Antibody substitutions against a phage helix-turn-helix protein

An arginine near the end of the target's chain stood out in the starting model, because loops from both antibody chains converged on it. The target was an HTH (helix-turn-helix) DNA-binding protein from Caudoviricetes, and the binder was an antibody Fv. Every structure and every verdict on binding came from computation, and none from measurement.

Target sequence: MKPSAVLTPEGLDSLITTQEAAALCGVSAATIRTWANRGYVDTQGVGRRLEPKGRDRQGRNLYLLLDVAKAENATRMRRARRV

Starting Fv: VH: QVQLPESGPRLVKPSETLSLTCSVSGEPIDDRFYAWTWIRQHPGKGLEWIGNIDYNGITDYSPSLKTRLTISIDTSKNQFYLRLNSATAADTAVYYCARVDDYVDPDGNPSPVLDVWGQGTTVTVSS VL: DIVMTQSPLSLPVTPGEPASISCRSSQSLLDTLGNNHLDWYLQKPGQSPQLLIYLASKRYSGVPDRFSGSGSGTYFTLKISRVEAEDVGVYYCMQTREDHPTFGQGTKVEIK

Modelled complex:
């Protein structure tokens, strides 16, 4: 997902599915589920979890676009530092 | 520890429904960390992914099987199920259930892995 | 579907010697974060499969260091530096890049 340029009709407050998040970030749906279920480390070194903000009619988790962007950015920044 | 025994009829007649149960012991089936998978292995051939179901009951199916396939979960019994309609001889296989762990490695890299497998059950589709 | 193709399909080995198995995917398994979503499993005779390598090159917990994985994009290799008798069985690569995983056809490793 691009850091600042992607807007939906609701902007960063949009609710999106796992599949939509995966497509926007260019990662597998399994990566999104892992961020949701196991978490990630944010840019300040704190463990965070991509928490769902709702469910659709089929029972699929919905995530806030802003939260997905944070998980993606934090993960990308950690890899850029290399350990 | 965690065990995933498969059960169900070993012989299924052509055109009938193949039905299997995976009984999960040692942990709750509705843990958000895990999803539950069916995989089969044809005689003398390799592994084929059939589909999975997550703790919310959301399924994902192999495209080649999805028109005949239902996977379901019963959290009160700690079981998940495979139902494959209109069985043919091509469905003869060893059927495994397996746990998907949404694993995060020590470096923080997400990777889903099939970390626990059942022992497998042979199903033969024959007249 | 992403088609996974393994080579060779049968690999007779001598204990103590190295072994190498390749896996090719019909599409790239590399994501925008730099992860290659390629796993290796071993099914020993009479057993269920067990995970060896995840993310193309990372050894899962408890896997001996004689197993190593490499590759990126569409071509991947599993190497056993010194084959032991307990390493016999069928090796499968599996991709998790797409919503439904697919396996290679398997490589049967057996003692000559």
């Amino acid at each position: 997902m691009k850091p600042s340029a992607v807007l939906t009709p609701e902007g960063l407050d949009s609710l999106i599915t796992t599949q939509e998040a995966a497509a926007l970030c260019g990662v597998s749906a399994a990566t999104i589920r892992t961020w949701a279920n196991r978490g990630y480390v944010d840019t300040q070194g704190v463990g965070r979890r991509l928490e769902p903000k709702g469910r659709d009619r089929q029972g699929r988790n919905l995530y806030l676009l802003l939260d997905v962007a944070k998980a993606e950015n934090a993960t990308r920044m950690r890899r850029a530092r290399r350990v | 520890q965690v065990q995933l025994p498969e059960s169900g009829p070993r012989l299924v007649k052509p055109s009938e429904t193949l039905s299997l149960t995976c009984s999960v012991s040692g942990e709750p089936i509705d843990d958000r960390f895990y999803a539950w998978t069916w995989i089969r292995q044809h005689p003398g051939k390799g592994l084929e992914w059939i589909g999975n179901i997550d703790y919310n009951g959301i399924t994902d199916y192999s495209p080649s099987l999805k028109t005949r396939l239902t996977i379901s979960i019963d959290t009160s019994k700690n079981q998940f199920y495979l139902r494959l309609n209109s069985a043919t001889a091509a469905d003869t296989a060893v059927y495994y259930c397996a746990r998907v762990d949404d694993y995060v490695d020590p470096d923080g890299n997400p990777s889903p892995v099939l970390d626990v497998w059942g022992q497998g059950t042979t199903v033969t589709v024959s007249s | 579907d992403i088609v996974m193709t393994q080579s060779p399909l049968s690999l007779p080995v001598t204990p103590g010697e190295p072994a190498s198995i390749s896996c090719r995917s019909s599409q790239s398994l590399l994501d925008t974060l730099g992860n290659n979503h390629l796993d290796w499993y071993l099914q020993k005779p009479g057993q269920s499969p067990q995970l060896l390598i995840y993310l193309a090159s990372k050894r899962y917990s408890g896997v001996p260091d004689r197993f190593s994985g490499s590759g990126s994009g569409t071509y991947f290799t599993l190497k056993i530096s010194r084959v032991e008798a307990e390493d016999v069985g069928v090796y499968y690569c599996m991709q998790t890049r797409e919503d439904h995983p697919t396996f290679g056809q398997g490589t049967k490793v057996e003692i000559k």

Numbering runs sequentially along each chain. Binder residues carry VH or VL, and unprefixed residues belong to the target. That arginine was R79, hydrogen-bonded to VH N109, VL N35 and the backbones of VL L33 and VL G34. Elsewhere, CDR-H3 lay along the helix bearing T31, T34 and R38, while CDR-H1 met N37. Each mutant was built on the current lead and compared with it.

VH F33Y + VL R97L was evaluated first, and it gave a far looser predicted binder than the starting design. VH F33 had rested against N37 and R38, while VL R97 had touched V27 and hydrogen-bonded to the G26 backbone. The mutant could not be placed reliably on the target, so its contacts were unknown. The starting design remained the lead.

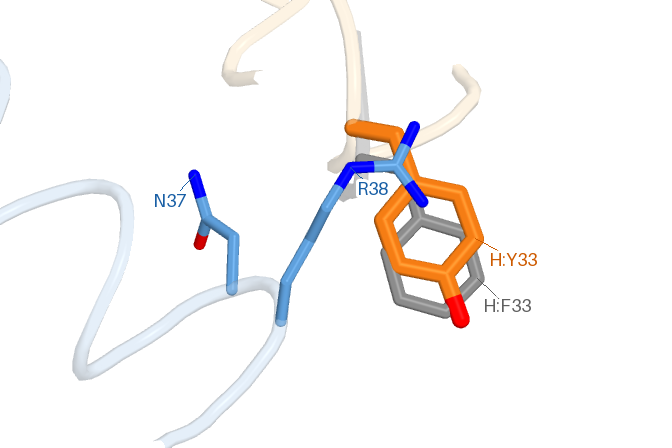
The site of VH F33Y beside N37 and R38, with gray marking the old side chain, orange the new and blue the target. Throughout, dashed lines are the polar contacts of just the one model drawn; a bond that most other predictions lack is treated as absent in the text.

Per the model, VH N109D + VH L114I probably boosted affinity. In CDR-H3, the neutral amide's hydrogen bond to R79 gave way to salt bridges from aspartate to both R79 and R82. VH position 114 had no steady target contact before or after, so charge pairing was the likelier cause, although the substitutions were not separated. Both were carried forward.

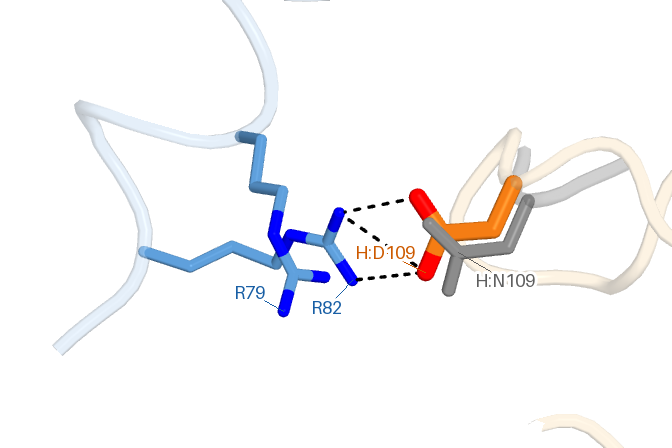
VH N109D with R79 and R82.

For VH F33M + VL G34S, the predicted outcome was binding about level with the current lead. Methionine kept the ring's contact with R38 but gave up N37, and serine made the same backbone hydrogen bond to R79 as glycine. A flexible hydrophobe and a small added side chain seemed tolerable, but neither was kept.

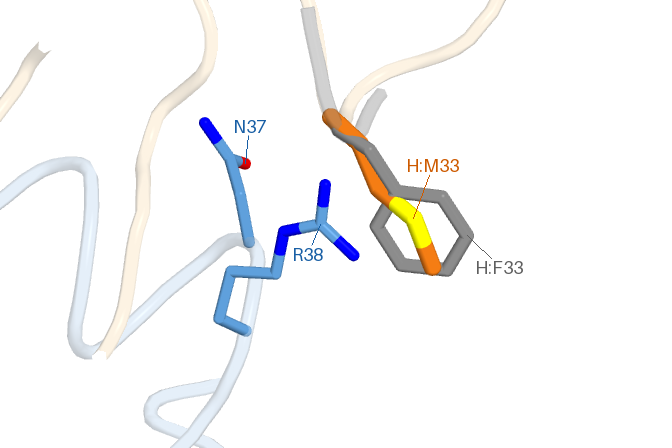
VH F33M with N37 and R38.

When VH R32K + VH P110L was applied, binding was expected to weaken greatly. In CDR-H1, lysine preserved the charge but lost arginine's hydrogen bond to the N37 backbone and its packing against R49. In CDR-H3, leucine touched T34 but lost proline's contact with T31. Either loss could have mattered, and the pair was discarded.

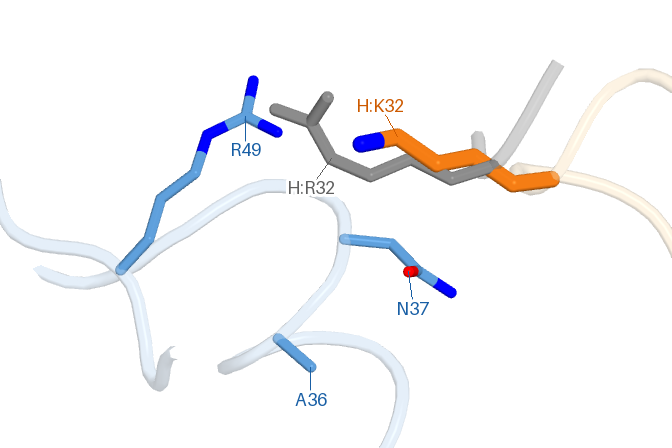
VH R32K with A36, N37 and R49.

Next came VH V104M + VH P110A, and the result was a tighter predicted binder than the current lead. Methionine, longer than valine, reached T34 as well as R38, while alanine preserved proline's contacts with T31 and T34. VH D102 also gained a salt bridge to R33, suggesting that CDR-H3 had settled better against the helix. This mutant became the lead.

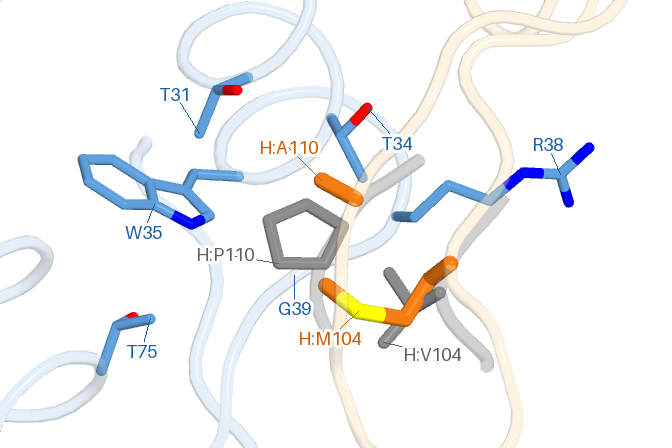
VH V104M + VH P110A with T31, T34 and R38.

According to the model, VH D102E + VH Y103L probably lowered affinity. Glutamate kept the R33 salt bridge and made a backbone hydrogen bond to R38, but lost aspartate's contact with T34 and its bond to N37. VH position 103 only grazed the target as either residue. CDR-H2 also lost its hydrogen bonds to N61, and the lead stood.

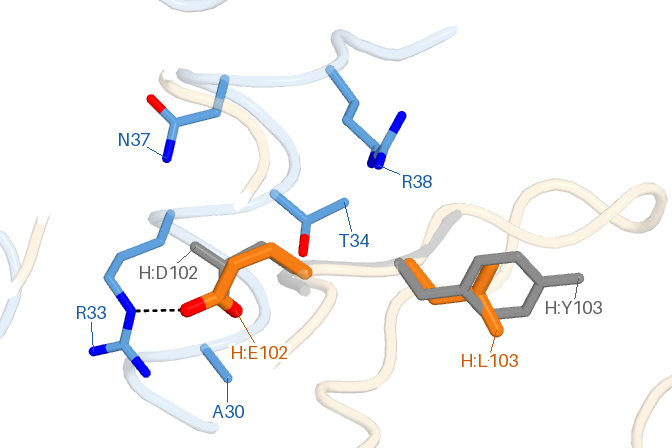
VH D102E + VH Y103L with R33, T34, N37 and R38.

The prediction for VH Y55G + VH I58L was a binder likely on par with the current lead. Removing the tyrosine ended its hydrogen bond to N61, and that of VH N56 went too. Leucine still lay against R60, though no longer G59. These CDR-H2 contacts apparently contributed little, and the lead was unchanged.

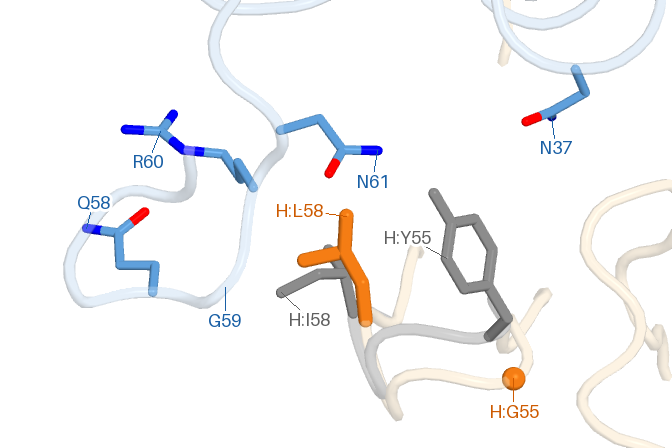
VH Y55G + VH I58L with G59, R60 and N61.

With VH R32L + VH A110V in place, the modelled hold on the target weakened sharply. Leucine still touched N37 but made none of arginine's hydrogen bonds and no longer reached R49. Valine added A30 to alanine's contacts, while CDR-H2 lost bonds to R55 and N61. Extra nonpolar contact seemingly could not repay the polar losses, and neither substitution was retained.

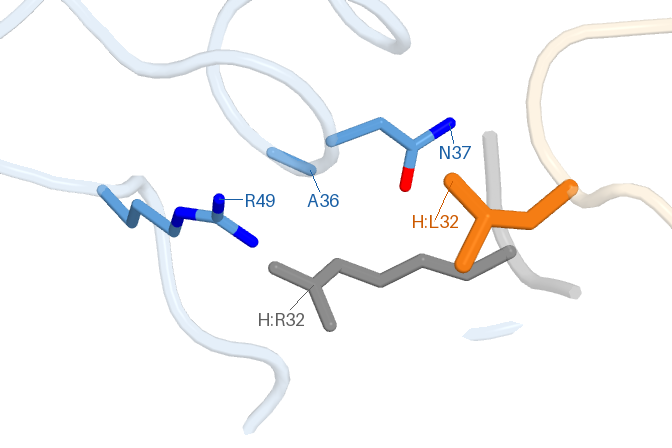
VH R32L with A36, N37 and R49.

Evaluation of VH G108T + VL D99I gave a far looser predicted binder than the current lead. In CDR-L3, VL D99 had made a hydrogen bond to Q19 and a salt bridge to R33, which an isoleucine side chain cannot supply. VH G108 had only brushed R82, although glycine may have helped its loop turn. No dependable arrangement of the complex emerged to check either explanation, and the pair was dropped.

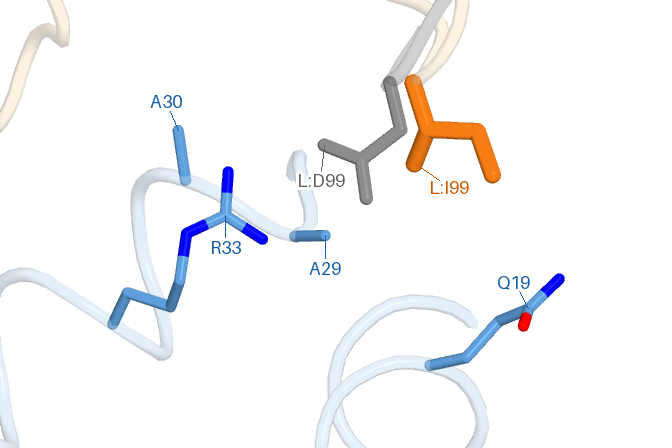
The site of VL D99I with Q19, A29, A30 and R33.

In the model, VH D109S + VL D31N probably cut affinity by a wide margin. Serine scarcely reached R79, and the salt bridges to R79 and R82 disappeared. In CDR-L1, asparagine sat against V27 as aspartate had, although neighbouring VL T32 lost a bond to R76. Removing negative charge plausibly suited this arginine-rich surface poorly, and the lead kept both aspartates.

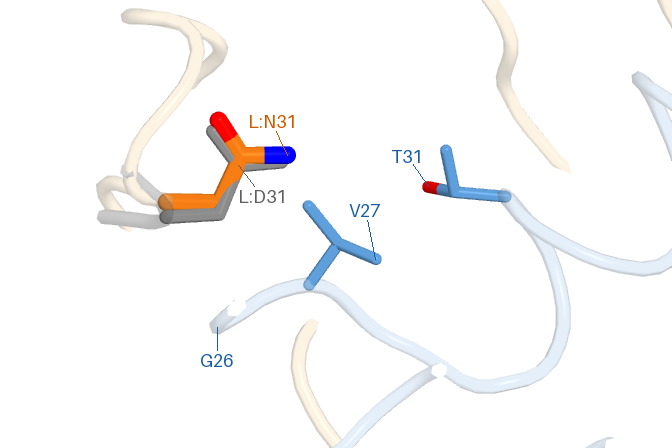
VL D31N with G26, V27 and T31.

For VH R32K + VL L33H, the computed outcome was a binder likely looser than the current lead. Histidine retained leucine's contacts with V27, T75 and R76, added W35 and hydrogen-bonded to E72. Lysine again lacked arginine's bond to the N37 backbone, and VH D102 let go of T34 and N37. Those losses may have hidden any benefit from histidine, and neither change was kept.

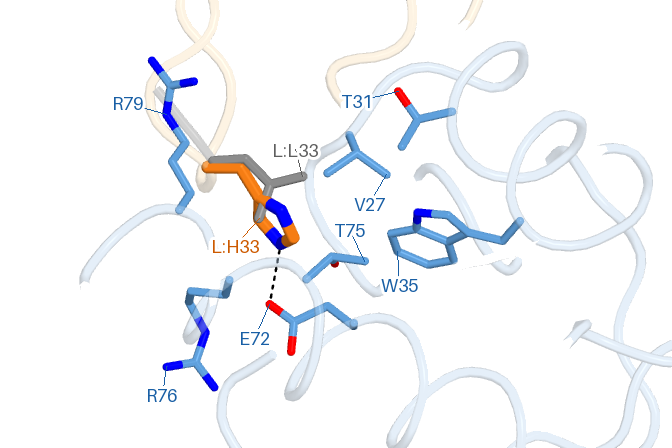
VL L33H with V27, W35, E72, T75 and R76.

When VH A35L + VH D102E was introduced, binding was expected to strengthen. Leucine just reached R33, where alanine had made no steady contact. Glutamate gave up T34 and N37, but lay against R33 while keeping the salt bridge, and its backbone bonded to R38. VL L33 also gained contact with W35. Since the same glutamate had fared worse alongside VH Y103L, the accompanying substitution seemed to matter. This pair joined the lead.

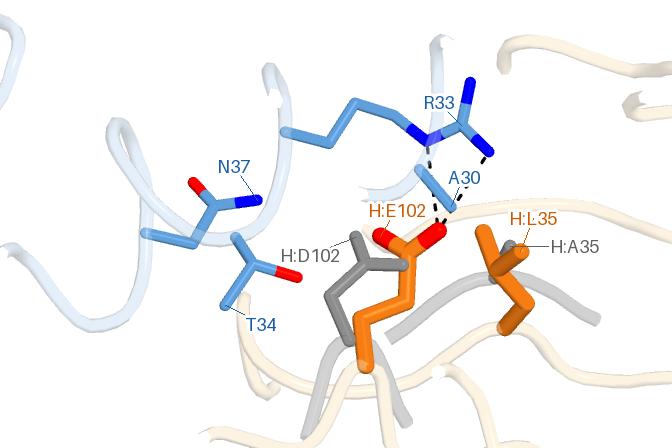
VH A35L + VH D102E with A30, R33, T34 and N37.

VH R32K + VL R97L was then evaluated, yielding a looser predicted binder than the current lead. Lysine once more missed the N37 backbone. In CDR-L3, leucine merely skimmed S28, whereas arginine had bonded to the G26 backbone and touched V27. Both changes thus removed a bond to the target's main chain, a plausible cost, and both were set aside.

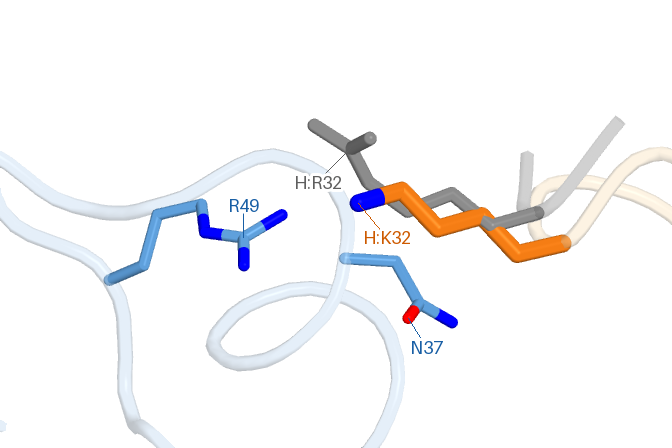
VH R32K with N37 and R49.

By the model's account, VH Y34R + VL G34T probably reduced affinity. Tyrosine had hardly met R38, and arginine now put a positive charge beside it. Threonine bonded to R79 through its side chain in place of glycine's backbone bond, while VH M104 lost contact with R38. Repulsion was a reasonable but unisolated explanation, and the lead stayed.

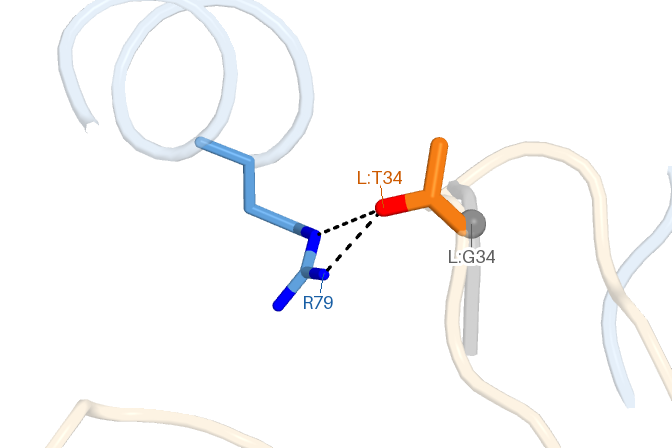
VL G34T with R79.

The prediction for VH R32F + VH D107S was a binder likely far looser than the current lead. Phenylalanine stayed against N37, but its ring could not donate a hydrogen bond to that residue's backbone. Serine kept aspartate's backbone bond to R82 while removing a negative charge, and VL D99 lost its salt bridge to R33. These polar losses may have added up, and the mutant was dropped.

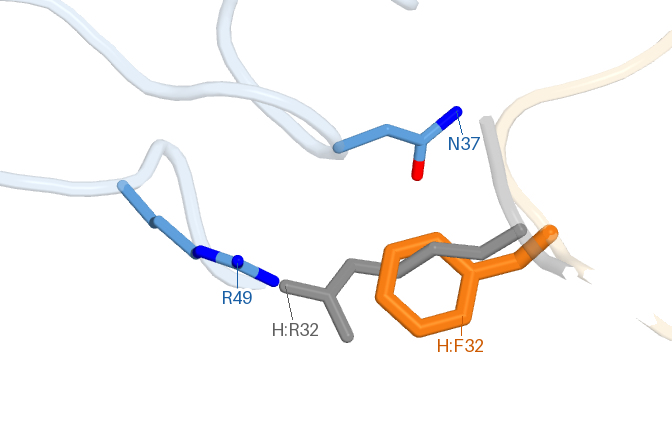
VH R32F with N37 and R49.

Once VL L33Y + VL G34I was applied, binding was expected to weaken. Tyrosine kept leucine's contacts and added hydrogen bonds to E72, but isoleucine lost glycine's backbone bond to R79. VL T32 also lost bonds to the backbones of C25 and G26, suggesting that the added bulk disturbed the seating of CDR-L1. Neither substitution was adopted.

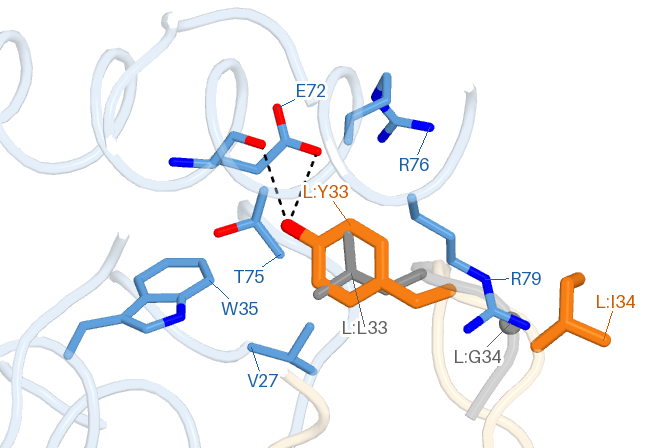
VL L33Y + VL G34I with V27, W35, E72 and R79.

With VH R32K + VH E102D under evaluation, the result was a looser predicted binder than the current lead. Aspartate reproduced glutamate's contacts with R33 and R38, whereas lysine again lacked the bond to the N37 backbone. That pointed toward the lysine, although VL D99 also lost its R33 salt bridge. The lead was retained.

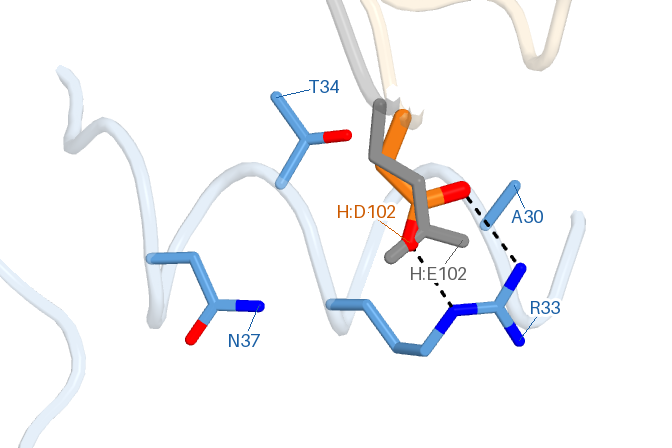
VH E102D with A30, R33, T34 and N37.

Per the model, VH N56S + VL N35S probably left affinity about the same. VH N56 had been only at the edge of R55, so little was lost when serine made no steady contact. In VL, the serine hydroxyl took over asparagine's hydrogen bond to R79. The pair was not carried forward.

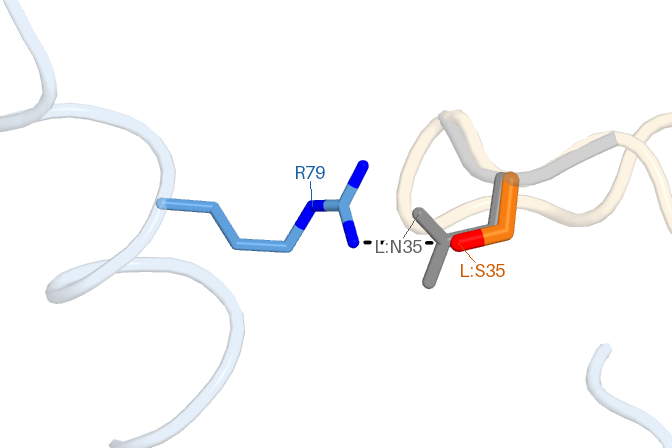
VL N35S with R79.

The best design overall was the lead carrying VH A35L + VH D102E + VH V104M + VH N109D + VH P110A + VH L114I, with VL unchanged. It was predicted to bind far better than the start, and its interface was modelled with confidence.

Final Fv: VH: QVQLPESGPRLVKPSETLSLTCSVSGEPIDDRFYLWTWIRQHPGKGLEWIGNIDYNGITDYSPSLKTRLTISIDTSKNQFYLRLNSATAADTAVYYCARVDEYMDPDGDASPVIDVWGQGTTVTVSS VL: DIVMTQSPLSLPVTPGEPASISCRSSQSLLDTLGNNHLDWYLQKPGQSPQLLIYLASKRYSGVPDRFSGSGSGTYFTLKISRVEAEDVGVYYCMQTREDHPTFGQGTKVEIK

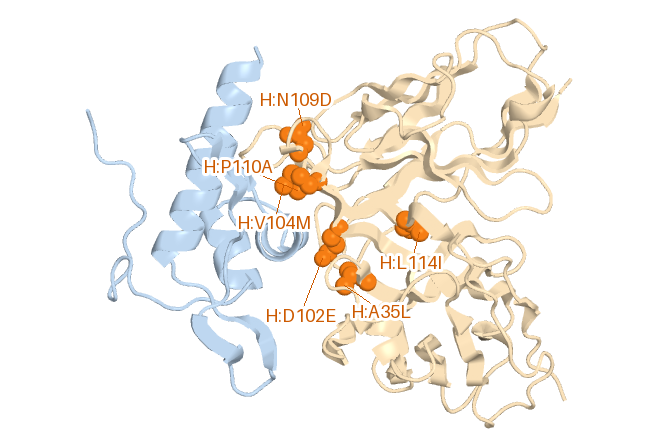
The whole final complex, with the target pale blue, the binder pale orange and side chains that differ from the start as orange spheres.

Taken together, the predictions favored acidic side chains facing the target's arginines: VH D109 at R79 and R82, VH D101 at R38, and VH E102 and VL D99 at R33. Against the helix, they favored a long, flexible hydrophobe at VH 104 together with a small residue at VH 110, and leucine at VH 35 accompanying the glutamate. They also favored keeping VH R32 and VL R97, whose side chains bonded to the target's backbone, and a compact CDR-L1 tip with VL T32 at G26, VL L33 against V27 and W35, and glycine or serine at VL 34. CDR-H2 appeared permissive.

The predictions went against removing interface acids, adding positive charge beside R38, and putting bulkier, branched residues at VH 110 or VL 34. Every mutant that replaced VH R32 fared worse, even with lysine. Because substitutions always came in pairs, each of these preferences remained an inference, best supported where it recurred with different partners.